# An antibody Fv against ribosomal protein uL23

A phenylalanine at the end of a helix, flanked by a leucine and a lysine, marks this site on the large ribosomal subunit protein uL23 from Lentisphaerota. The binder is an antibody Fv, followed here through a ranked series of mutants. All structures and changes in binding are computed from predicted interfaces, not measured.

Target: MRSAFDIIIAPVVTEKCNALIAEQKYTFKVRTDAEKIEIGRAIEELFKVKVKSVNVLNYQGKAKRAGRSMKTGRRSDWKKAVVTLSEGSIEII

Starting Fv: VH: EVQLVESGGGLVQPGRSLRLSCTASGFTFSKSNMDWVRQAPGKGLEWVAEIRSKANNYHTEYAESVKGRFTISRDDSKSIVYLQMNSLRTEDTALYYCTRRPNKMSESGLLQRFDVWGKGTTVTVSS VL: DIQMTQSPSSVSASVGDRVTITCRASQSVYSNLNWYQQKPGKAPKLLIYKASNLASGVPSRFSGSGSGTDFTLTISSLQPEDFASYFCQQVASSEFTFGGGTKVEME

Structure prediction before any mutation:
């Protein structure tokens, strides 16, 4: 089992994501190969909270306008996790 | 200004008990994790115990050397963290620091560090 | 638990010298490694967090590098106020262990 520090990369900090905190929903960038159960366990380990649910979304890196060379203009794929807590809270900067 | 002030140290005999206090000011105490770190005379730093904020269920952890003998606790209404030290041994002789540990997520990931320290309170365990 | 081995235990140096201190973890701590400075009779002060980030107010002559098990603190040009003890600390486990310290002394 890999480290929780390796799975949870960074918070996603936007006005939409900040508004979700009132609903006990926290949004993170996570490893692209991480699964829902693994993400939930990592959050509980890092913050000693209880996770109700995890929803994951995969994002394809946007292609840059670079003529015929999509490979040189593409940003990396990434995965977003929306973690709903049943107990506790997480402080996001 | 952010301050931590330890008190309750003193000279005690082995096997006795002592309670340390740390009064915090200048920050939102209830949202911070708090730790005790000790330093024996002429020696390095040794982490002793943690207590997390209410948001993290007041979770506690202890160094193996003190587990079962020491209890960390907090009173958020008074902004005080305590260390109850029972069954004291001569090897517990040290300067005891109270320190603040933010547990926040940033673009760099989870940041854990001891960013504010008190001046410490001295515990001497001697017959 | 994770043991931290710090070397050297002491170093004699002069103002203007480049000083390098190393810290080795018994298992990977990723980048979860801090550095502290402690002057005689004073509490420790955070210098570096997350292996390479300078804490607020820390001069740029201090730098940290490394990940996994091997870490380095560098003082690029030693100043009179830098004679002190330095400690690494891992924060990747439930017990936050410190290295044994390195005393930087005036030659």
């Amino acid at each position: 089992m890999r480290s929780a520090f390796d799975i949870i990369i960074a918070p996603v900090v936007t006005e939409k994501c900040n508004a979700l905190i009132a609903e006990q929903k926290y949004t993170f960038k996570v490893r692209t190969d991480a699964e829902k159960i693994e993400i939930g366990r990592a959050i509980e380990e890092l913050f000693k909270v209880k996770v109700k649910s995890v929803n994951v979304l995969n994002y394809q890196g946007k292609a840059k306008r670079a003529g015929r060379s999509m490979k040189t203009g593409r940003r990396s794929d990434w995965k977003k996790a929306v973690v709903t807590l049943s107990e506790g809270s997480i402080e996001i900067i | 200004e952010v301050q931590l002030v330890e008190s309750g140290g003193g000279l005690v005999q082995p096997g006795r008990s002592l309670r340390l206090s740390c009064t915090a000011s200048g920050f939102t105490f209830s949202k911070s994790n708090m730790d005790w770190v000790r330093q024996a005379p002429g020696k390095g730093l040794e982490w002793v115990a943690e207590i997390r904020s209410k948001a993290n269920n007041y979770h506690t952890e202890y160094a193996e050397s003190v587990k079962g003998r020491f209890t960390i606790s907090r009173d958020d209404s008074k902004s005080i963290v305590y260390l109850q030290m029972n069954s004291l041994r001569t090897e517990d002789t040290a300067l005891y620091y109270c320190t603040r540990r933010p547990n926040k997520m940033s673009e760099s990931g989870l940041l854990q560090r001891f960013d504010v320290w008190g001046k410490g309170t001295t515990v001497t365990v001697s017959s | 638990d994770i043991q931290m081995t710090q070397s050297p235990s002491s170093v004699s140096a002069s103002v203007g010298d480049r000083v390098t201190i190393t810290c080795r973890a018994s298992q990977s701590v990723y980048s979860n490694l801090n550095w502290y400075q402690q002057k005689p009779g004073k509490a420790p002060k955070l210098l570096i967090y997350k292996a390479s980030n300078l804490a607020s107010g820390v001069p740029s002559r201090f730098s940290g590098s490394g990940s996994g098990t091997d870490f380095t603190l560098t003082i690029s040009s030693l100043q009179p106020e830098d004679f002190a003890s330095y400690f690494c600390q891992q924060v990747a486990s439930s017990e936050f262990t410190f290295g044994g310290g390195t005393k930087v002394e005036m030659e």

Binder residues carry HC or LC, for heavy or light chain, and are numbered sequentially along each; unprefixed residues are the target's. Initially, CDR-H2 meets Leu46, Phe47, Lys48 and Ser89, CDR-H3 reaches from Phe5 across Phe47 to the target's C-terminal tail, and CDR-L1 lies near its N-terminus. Each mutant is made from and compared with the incumbent, the best design so far.

## HC K104R and G109A

In CDR-H3, HC Lys104 forms a salt bridge with Glu91 and rests against Ile93, while HC Gly109 grazes Ile9. Together, K104R and G109A weaken predicted binding and are dropped. No reliable pose emerges. Arginine keeps the charge, so its shape or the loss of glycine's flexibility may be responsible.

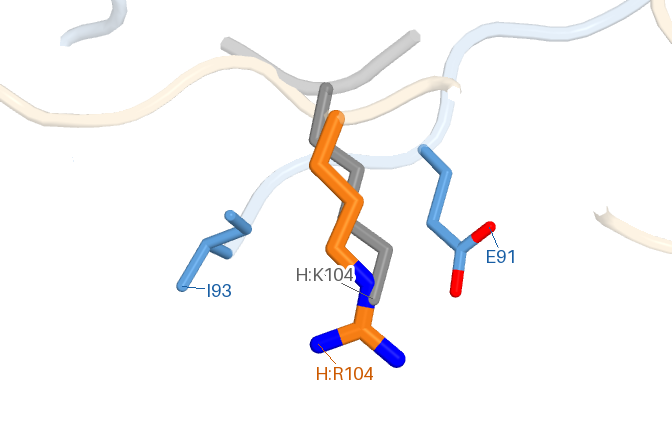
HC K104R near Glu91 and Ile93, with the old side chain gray, the new one orange and target residues blue. Throughout, dashed lines are the polar contacts of just the one model drawn; the text follows the consensus of the predictions, so the two can differ.

## HC N56T and L110A

HC Asn56 in CDR-H2 hydrogen-bonds to the backbones of Phe47 and Ser89, and HC Leu110 in CDR-H3 lies against Phe5, Leu46 and Phe47. N56T with L110A is predicted to be highly detrimental, and the incumbent stays. The pose is uncertain; either shortened side chain could fall short of its partners.

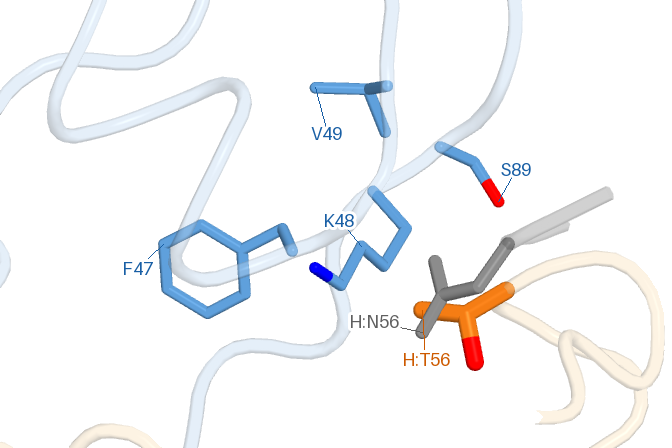
HC N56T beside Phe47, Lys48, Val49 and Ser89.

## HC N103H, K104S and S106T

On either side of the salt-bridging HC Lys104, HC Asn103 brushes Leu46, Phe47 and Glu91, and HC Ser106 skims Ala10, Pro11 and Ile93. With N103H, K104S and S106T, the modelled hold tightens, and this mutant becomes the incumbent.

HC His103 hydrogen-bonds to the Leu46 backbone and leans on Phe47. HC Ser104 hydrogen-bonds to Glu91, while HC Thr106 remains peripheral. Elsewhere, HC Met105 reaches Ile8 and LC Ala92 reaches Phe5. Closer fit around Phe47 may outweigh the lost salt bridge, though no single mutation can be credited.

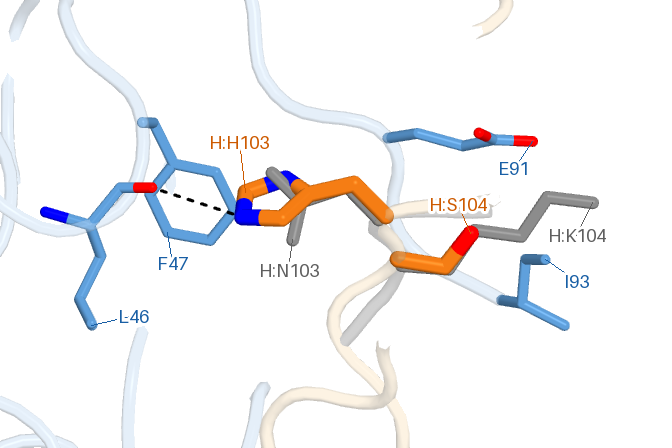
HC K104S and N103H with Leu46, Phe47, Glu91 and Ile93.

## HC Q112F

HC Gln112 in CDR-H3 makes only glancing contact with Phe5. The expected effect of Q112F is much weaker binding, so glutamine stays. The new ring meets Phe5, but HC Asn57 loses its packing against Glu87, as does HC Ser104 against Glu91. The added bulk may shift the whole binder.

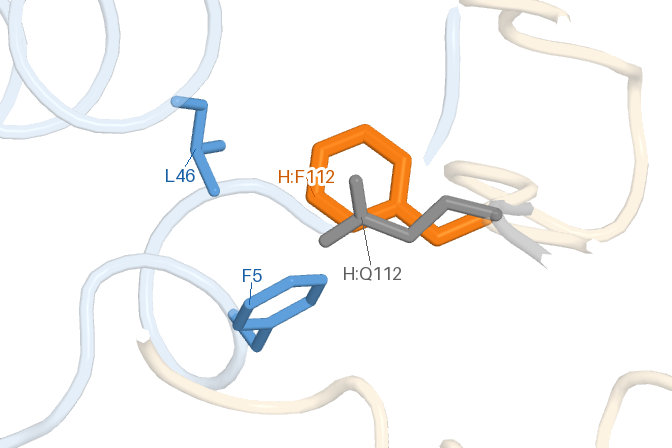
HC Q112F near Phe5 and Leu46.

## HC N56W, N57Q and M105V

Next to the backbone-binding HC Asn56, HC Asn57 hydrogen-bonds to the Lys48 backbone and touches Glu87. HC Met105 nestles among Ile8, Ala10, Pro11, Phe28, Phe47 and Ile92. The mutant carrying N56W, N57Q and M105V falls far below the incumbent in predicted binding. It has no dependable pose. Short, branched valine may underfill the hydrophobic pocket, or the enlarged CDR-H2 residues may fit poorly.

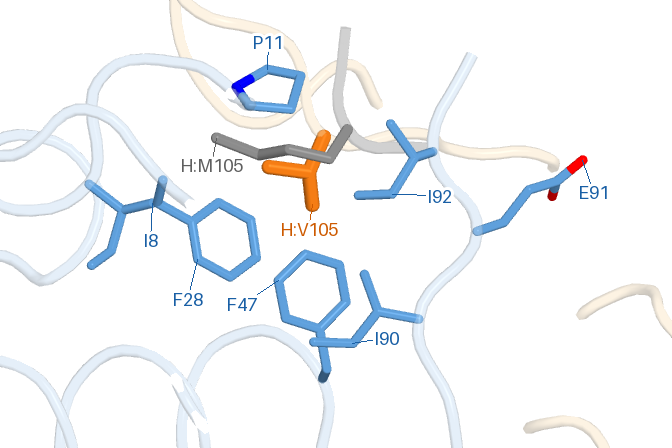
HC M105V, laid onto the incumbent's pose, among Ile8, Pro11, Phe28, Phe47 and Ile92.

## HC N56W and E107V

HC Asn56 bridges the Phe47 and Ser89 backbones, whereas HC Glu107 in CDR-H3 only skirts Ala10, Pro11 and Ile93. N56W with E107V greatly weakens computed binding and is set aside. The complex cannot be placed with confidence. Plausibly, an indole cannot reproduce the small amide's hydrogen bonds, though valine may contribute.

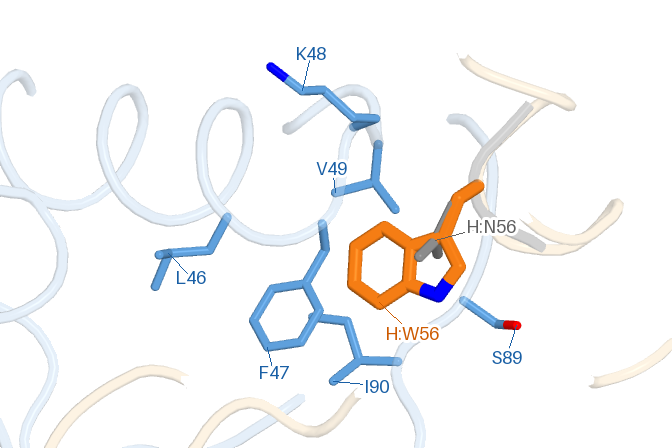
HC N56W, laid onto the incumbent's pose, near Phe47, Lys48 and Ser89.

## HC N57F and E107L

HC Asn57 engages the Lys48 backbone and Glu87, while HC Glu107 sits at the rim. Applied to this binder, N57F and E107L are predicted to be very harmful, and neither is kept.

HC Phe57 contacts Val49, Glu87 and Gly88, and HC Leu107 finds Val13. However, the hydrogen bond to Lys48 disappears and HC Met105 leaves Ile8. Extra nonpolar contact apparently does not repay these losses.

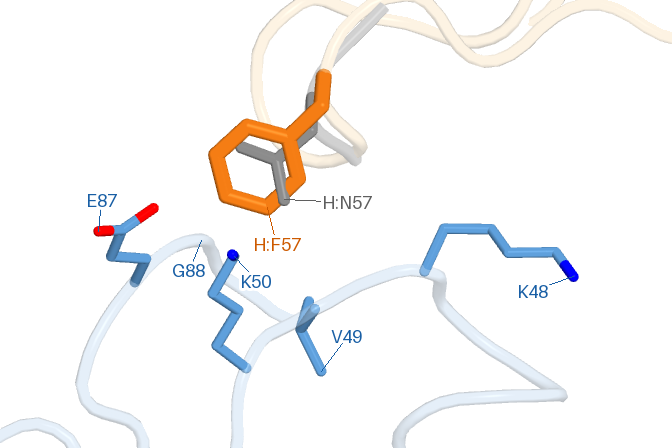
HC N57F with Lys48, Val49, Glu87 and Gly88.

## HC M105G

HC Met105 fills the hydrophobic pocket while its backbone pairs with those of Glu91 and Ile93. With M105G, the predicted hold loosens sharply, so methionine remains. No trustworthy pose results. This lone mutation shows that the position matters, probably because glycine both empties the pocket and frees a backbone that must align with the target's tail.

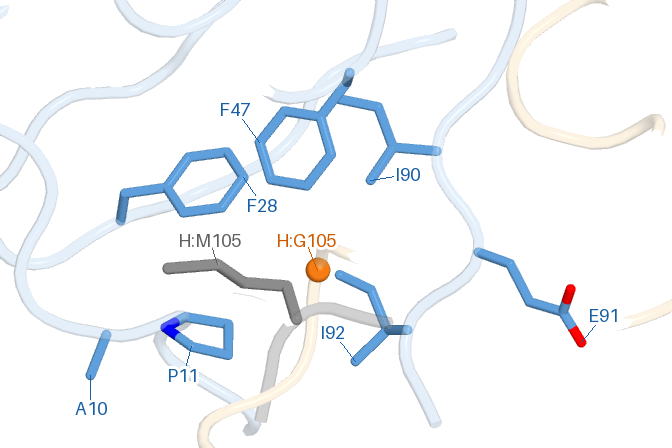
HC M105G among Ala10, Pro11, Phe28, Phe47 and Ile92.

## LC N32Q

LC Asn32 in CDR-L1 rests against Phe5. The predicted effect of N32Q is stronger binding, making this mutant the incumbent. Glutamine still meets Phe5, and LC Tyr30 gains a hydrogen bond to Asp6, although LC Ala92 parts from Phe5. The extra methylene may let the loop settle better against this helix.

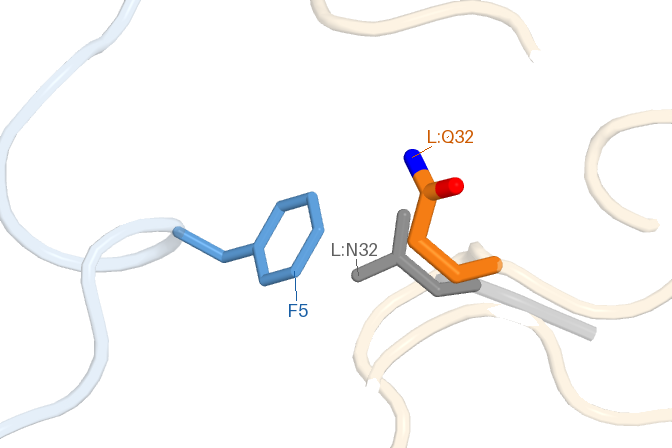
LC N32Q beside Phe5.

## HC N56Y and LC Y30M

HC Asn56 holds the Phe47 and Ser89 backbones; LC Tyr30 covers Ser3, Phe5 and Asp6, hydrogen-bonding to the last. Carrying N56Y and Y30M, the binder is predicted to underperform the incumbent by a wide margin. Its pose is unresolved. Tyrosine may crowd CDR-H2, and methionine lacks a hydroxyl for Asp6, but the effects cannot be separated.

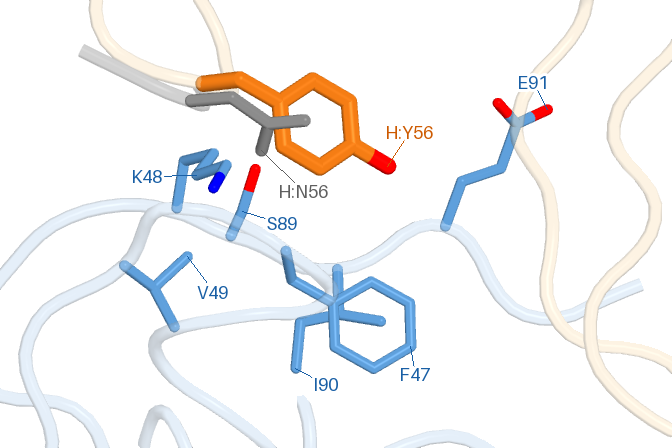
HC N56Y near Phe47, Lys48, Val49 and Ser89.

## HC R52K

HC Arg52 in CDR-H2 hydrogen-bonds to the Leu46 backbone and lies against Lys48 despite their like charges. R52K severely weakens modelled binding and is rejected.

Lysine still touches Lys48 but misses Leu46, while HC Asn56 loses its bond to Ser89 and HC Asn57 leaves Glu87. It presumably retains the repulsion without offering arginine's flat, hydrogen-bonding head.

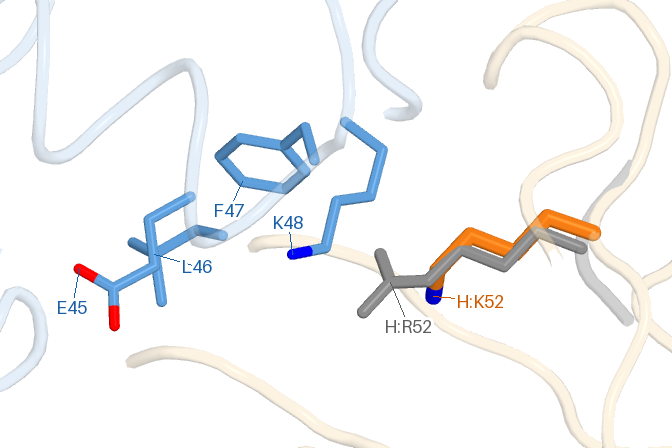
HC R52K with Glu45, Leu46, Phe47 and Lys48.

## HC H59I

HC His59, also in CDR-H2, sits against Lys48. I59 in its place, the mutation H59I, is predicted to be strongly detrimental, and histidine stays.

Isoleucine keeps that contact, but HC Asn56 lets go of Phe47 and HC Arg52 switches its backbone bond from Leu46 to Phe47. New hydrogen bonds to Glu87 and Ser3 evidently do not compensate. The histidine ring may help keep CDR-H2 in register.

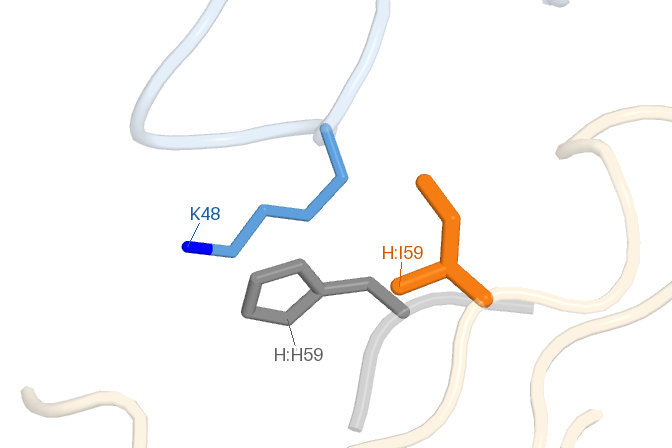
HC H59I beside Lys48.

## HC N56W and H59D

HC Asn56 binds the Phe47 and Ser89 backbones, close to where HC His59 meets Lys48. With N56W and H59D, the computed hold becomes far looser, and the incumbent stands. No convincing pose is found. Any attraction between aspartate and Lys48 seems insufficient to offset replacing both amide and imidazole.

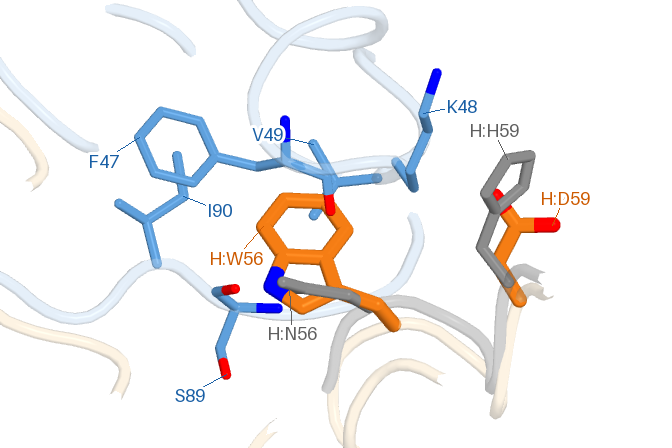
HC N56W and H59D, laid onto the incumbent's pose, near Phe47, Lys48 and Ser89.

## HC H59Q and L110I

HC His59 touches Lys48, and HC Leu110 now contacts Phe5 and Phe47. The expected result of H59Q with L110I is much weaker binding, so both are discarded. Glutamine retains Lys48, and isoleucine meets both phenylalanines plus Leu46. These contacts do not explain the loss.

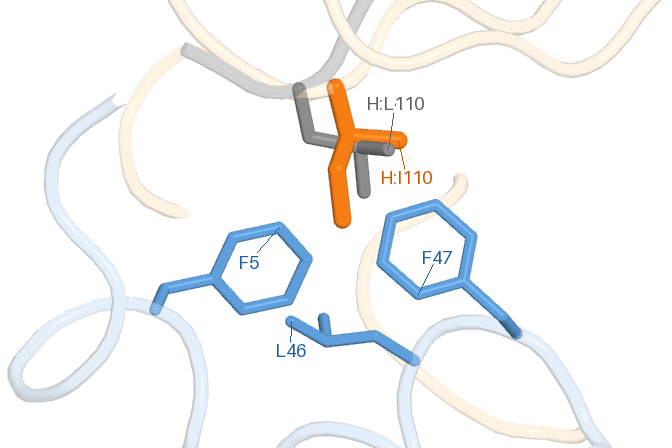
HC L110I among Phe5, Leu46 and Phe47.

## HC R52I, S104N and L110Y

HC Arg52 engages Leu46 and Lys48, HC Ser104 lies against Glu91 and Ile93, and HC Leu110 spans Phe5 and Phe47. The mutant bearing R52I, S104N and L110Y trails far behind the incumbent in predicted binding.

HC Tyr110 gains a bond to the Leu46 backbone, but HC Ile52 keeps only Lys48 and HC Asn104 only Ile93. HC Ala55 and HC Asn57 lose their bonds to the Ser89 and Lys48 backbones. Poorer fit at any of the mutated positions could be the cause.

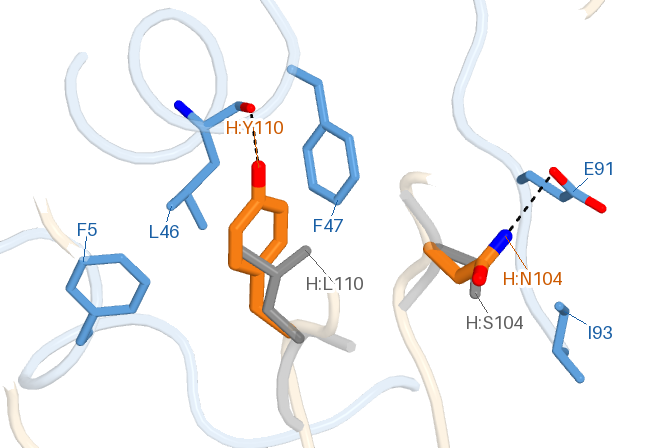
HC L110Y and S104N with Phe5, Leu46, Phe47, Glu91 and Ile93.

## HC R52W and S53K

HC Arg52 bonds to the Leu46 backbone beside the positive Lys48, while its neighbour HC Ser53 has no consistent target contact. R52W with S53K strengthens predicted binding, and both are adopted.

HC Trp52 lies against Phe47 and Lys48, and HC Lys53 just reaches Ser89. HC Ala55 and HC Asn57 again lose their backbone bonds, and HC Asn56 its packing against Phe47. A flat, neutral indole may provide broad contact without charge repulsion, although its effect is not isolated from that of S53K.

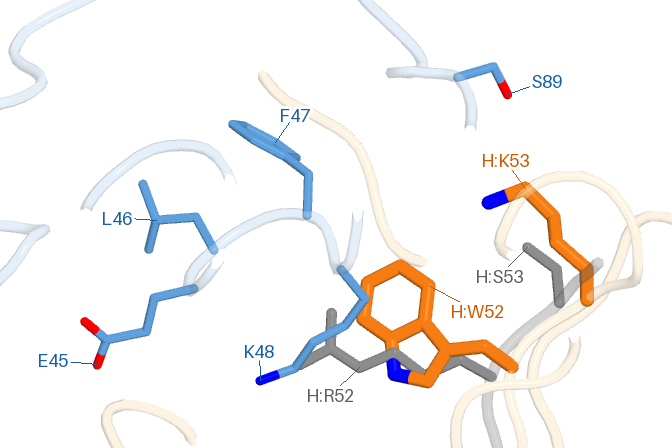
HC R52W and S53K near Leu46, Phe47, Lys48 and Ser89.

## What the target wants

The best design combines HC R52W, S53K, N103H, K104S and S106T with LC N32Q. It ranks far above the start in predicted binding, and its interface is modelled with confidence.

Final Fv: VH: EVQLVESGGGLVQPGRSLRLSCTASGFTFSKSNMDWVRQAPGKGLEWVAEIWKKANNYHTEYAESVKGRFTISRDDSKSIVYLQMNSLRTEDTALYYCTRRPHSMTESGLLQRFDVWGKGTTVTVSS VL: DIQMTQSPSSVSASVGDRVTITCRASQSVYSQLNWYQQKPGKAPKLLIYKASNLASGVPSRFSGSGSGTDFTLTISSLQPEDFASYFCQQVASSEFTFGGGTKVEME

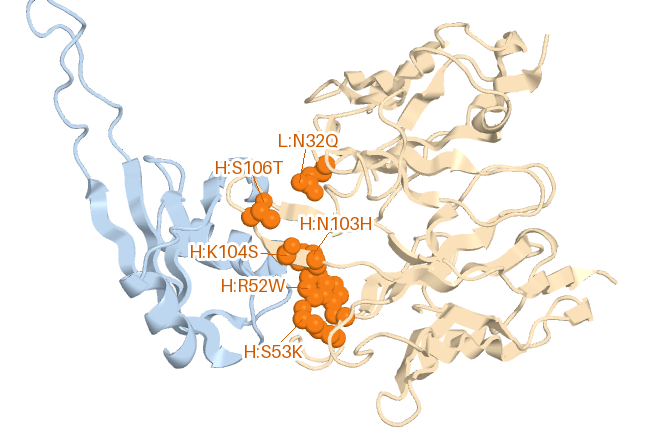
The final complex, with the target pale blue, the binder pale orange and side chains that differ from the start as orange spheres.

The predictions favor surrounding Phe47 with well-fitted side chains: a long, flexible methionine at HC 105, leucine at HC 110 and, within the combinations tried, histidine at HC 103 and tryptophan at HC 52. They favor a small amide at HC 56 to bond to the target's backbone, although its replacements all come with other mutations. Lys48 is best met by flat groups, including HC His59, while Glu91 needs no salt bridge and accepts serine at HC 104. At Phe5 and Asp6, the preferred partners are LC Gln32 and the ring and hydroxyl of LC Tyr30.

The predictions disfavor emptying the methionine pocket, lysine at HC 52, isoleucine at HC 59 and phenylalanine at HC 112. Combinations placing aromatics at HC 56 or HC 57 also fare poorly. Added hydrophobic contact appears useful only where its shape suits the rest of the interface.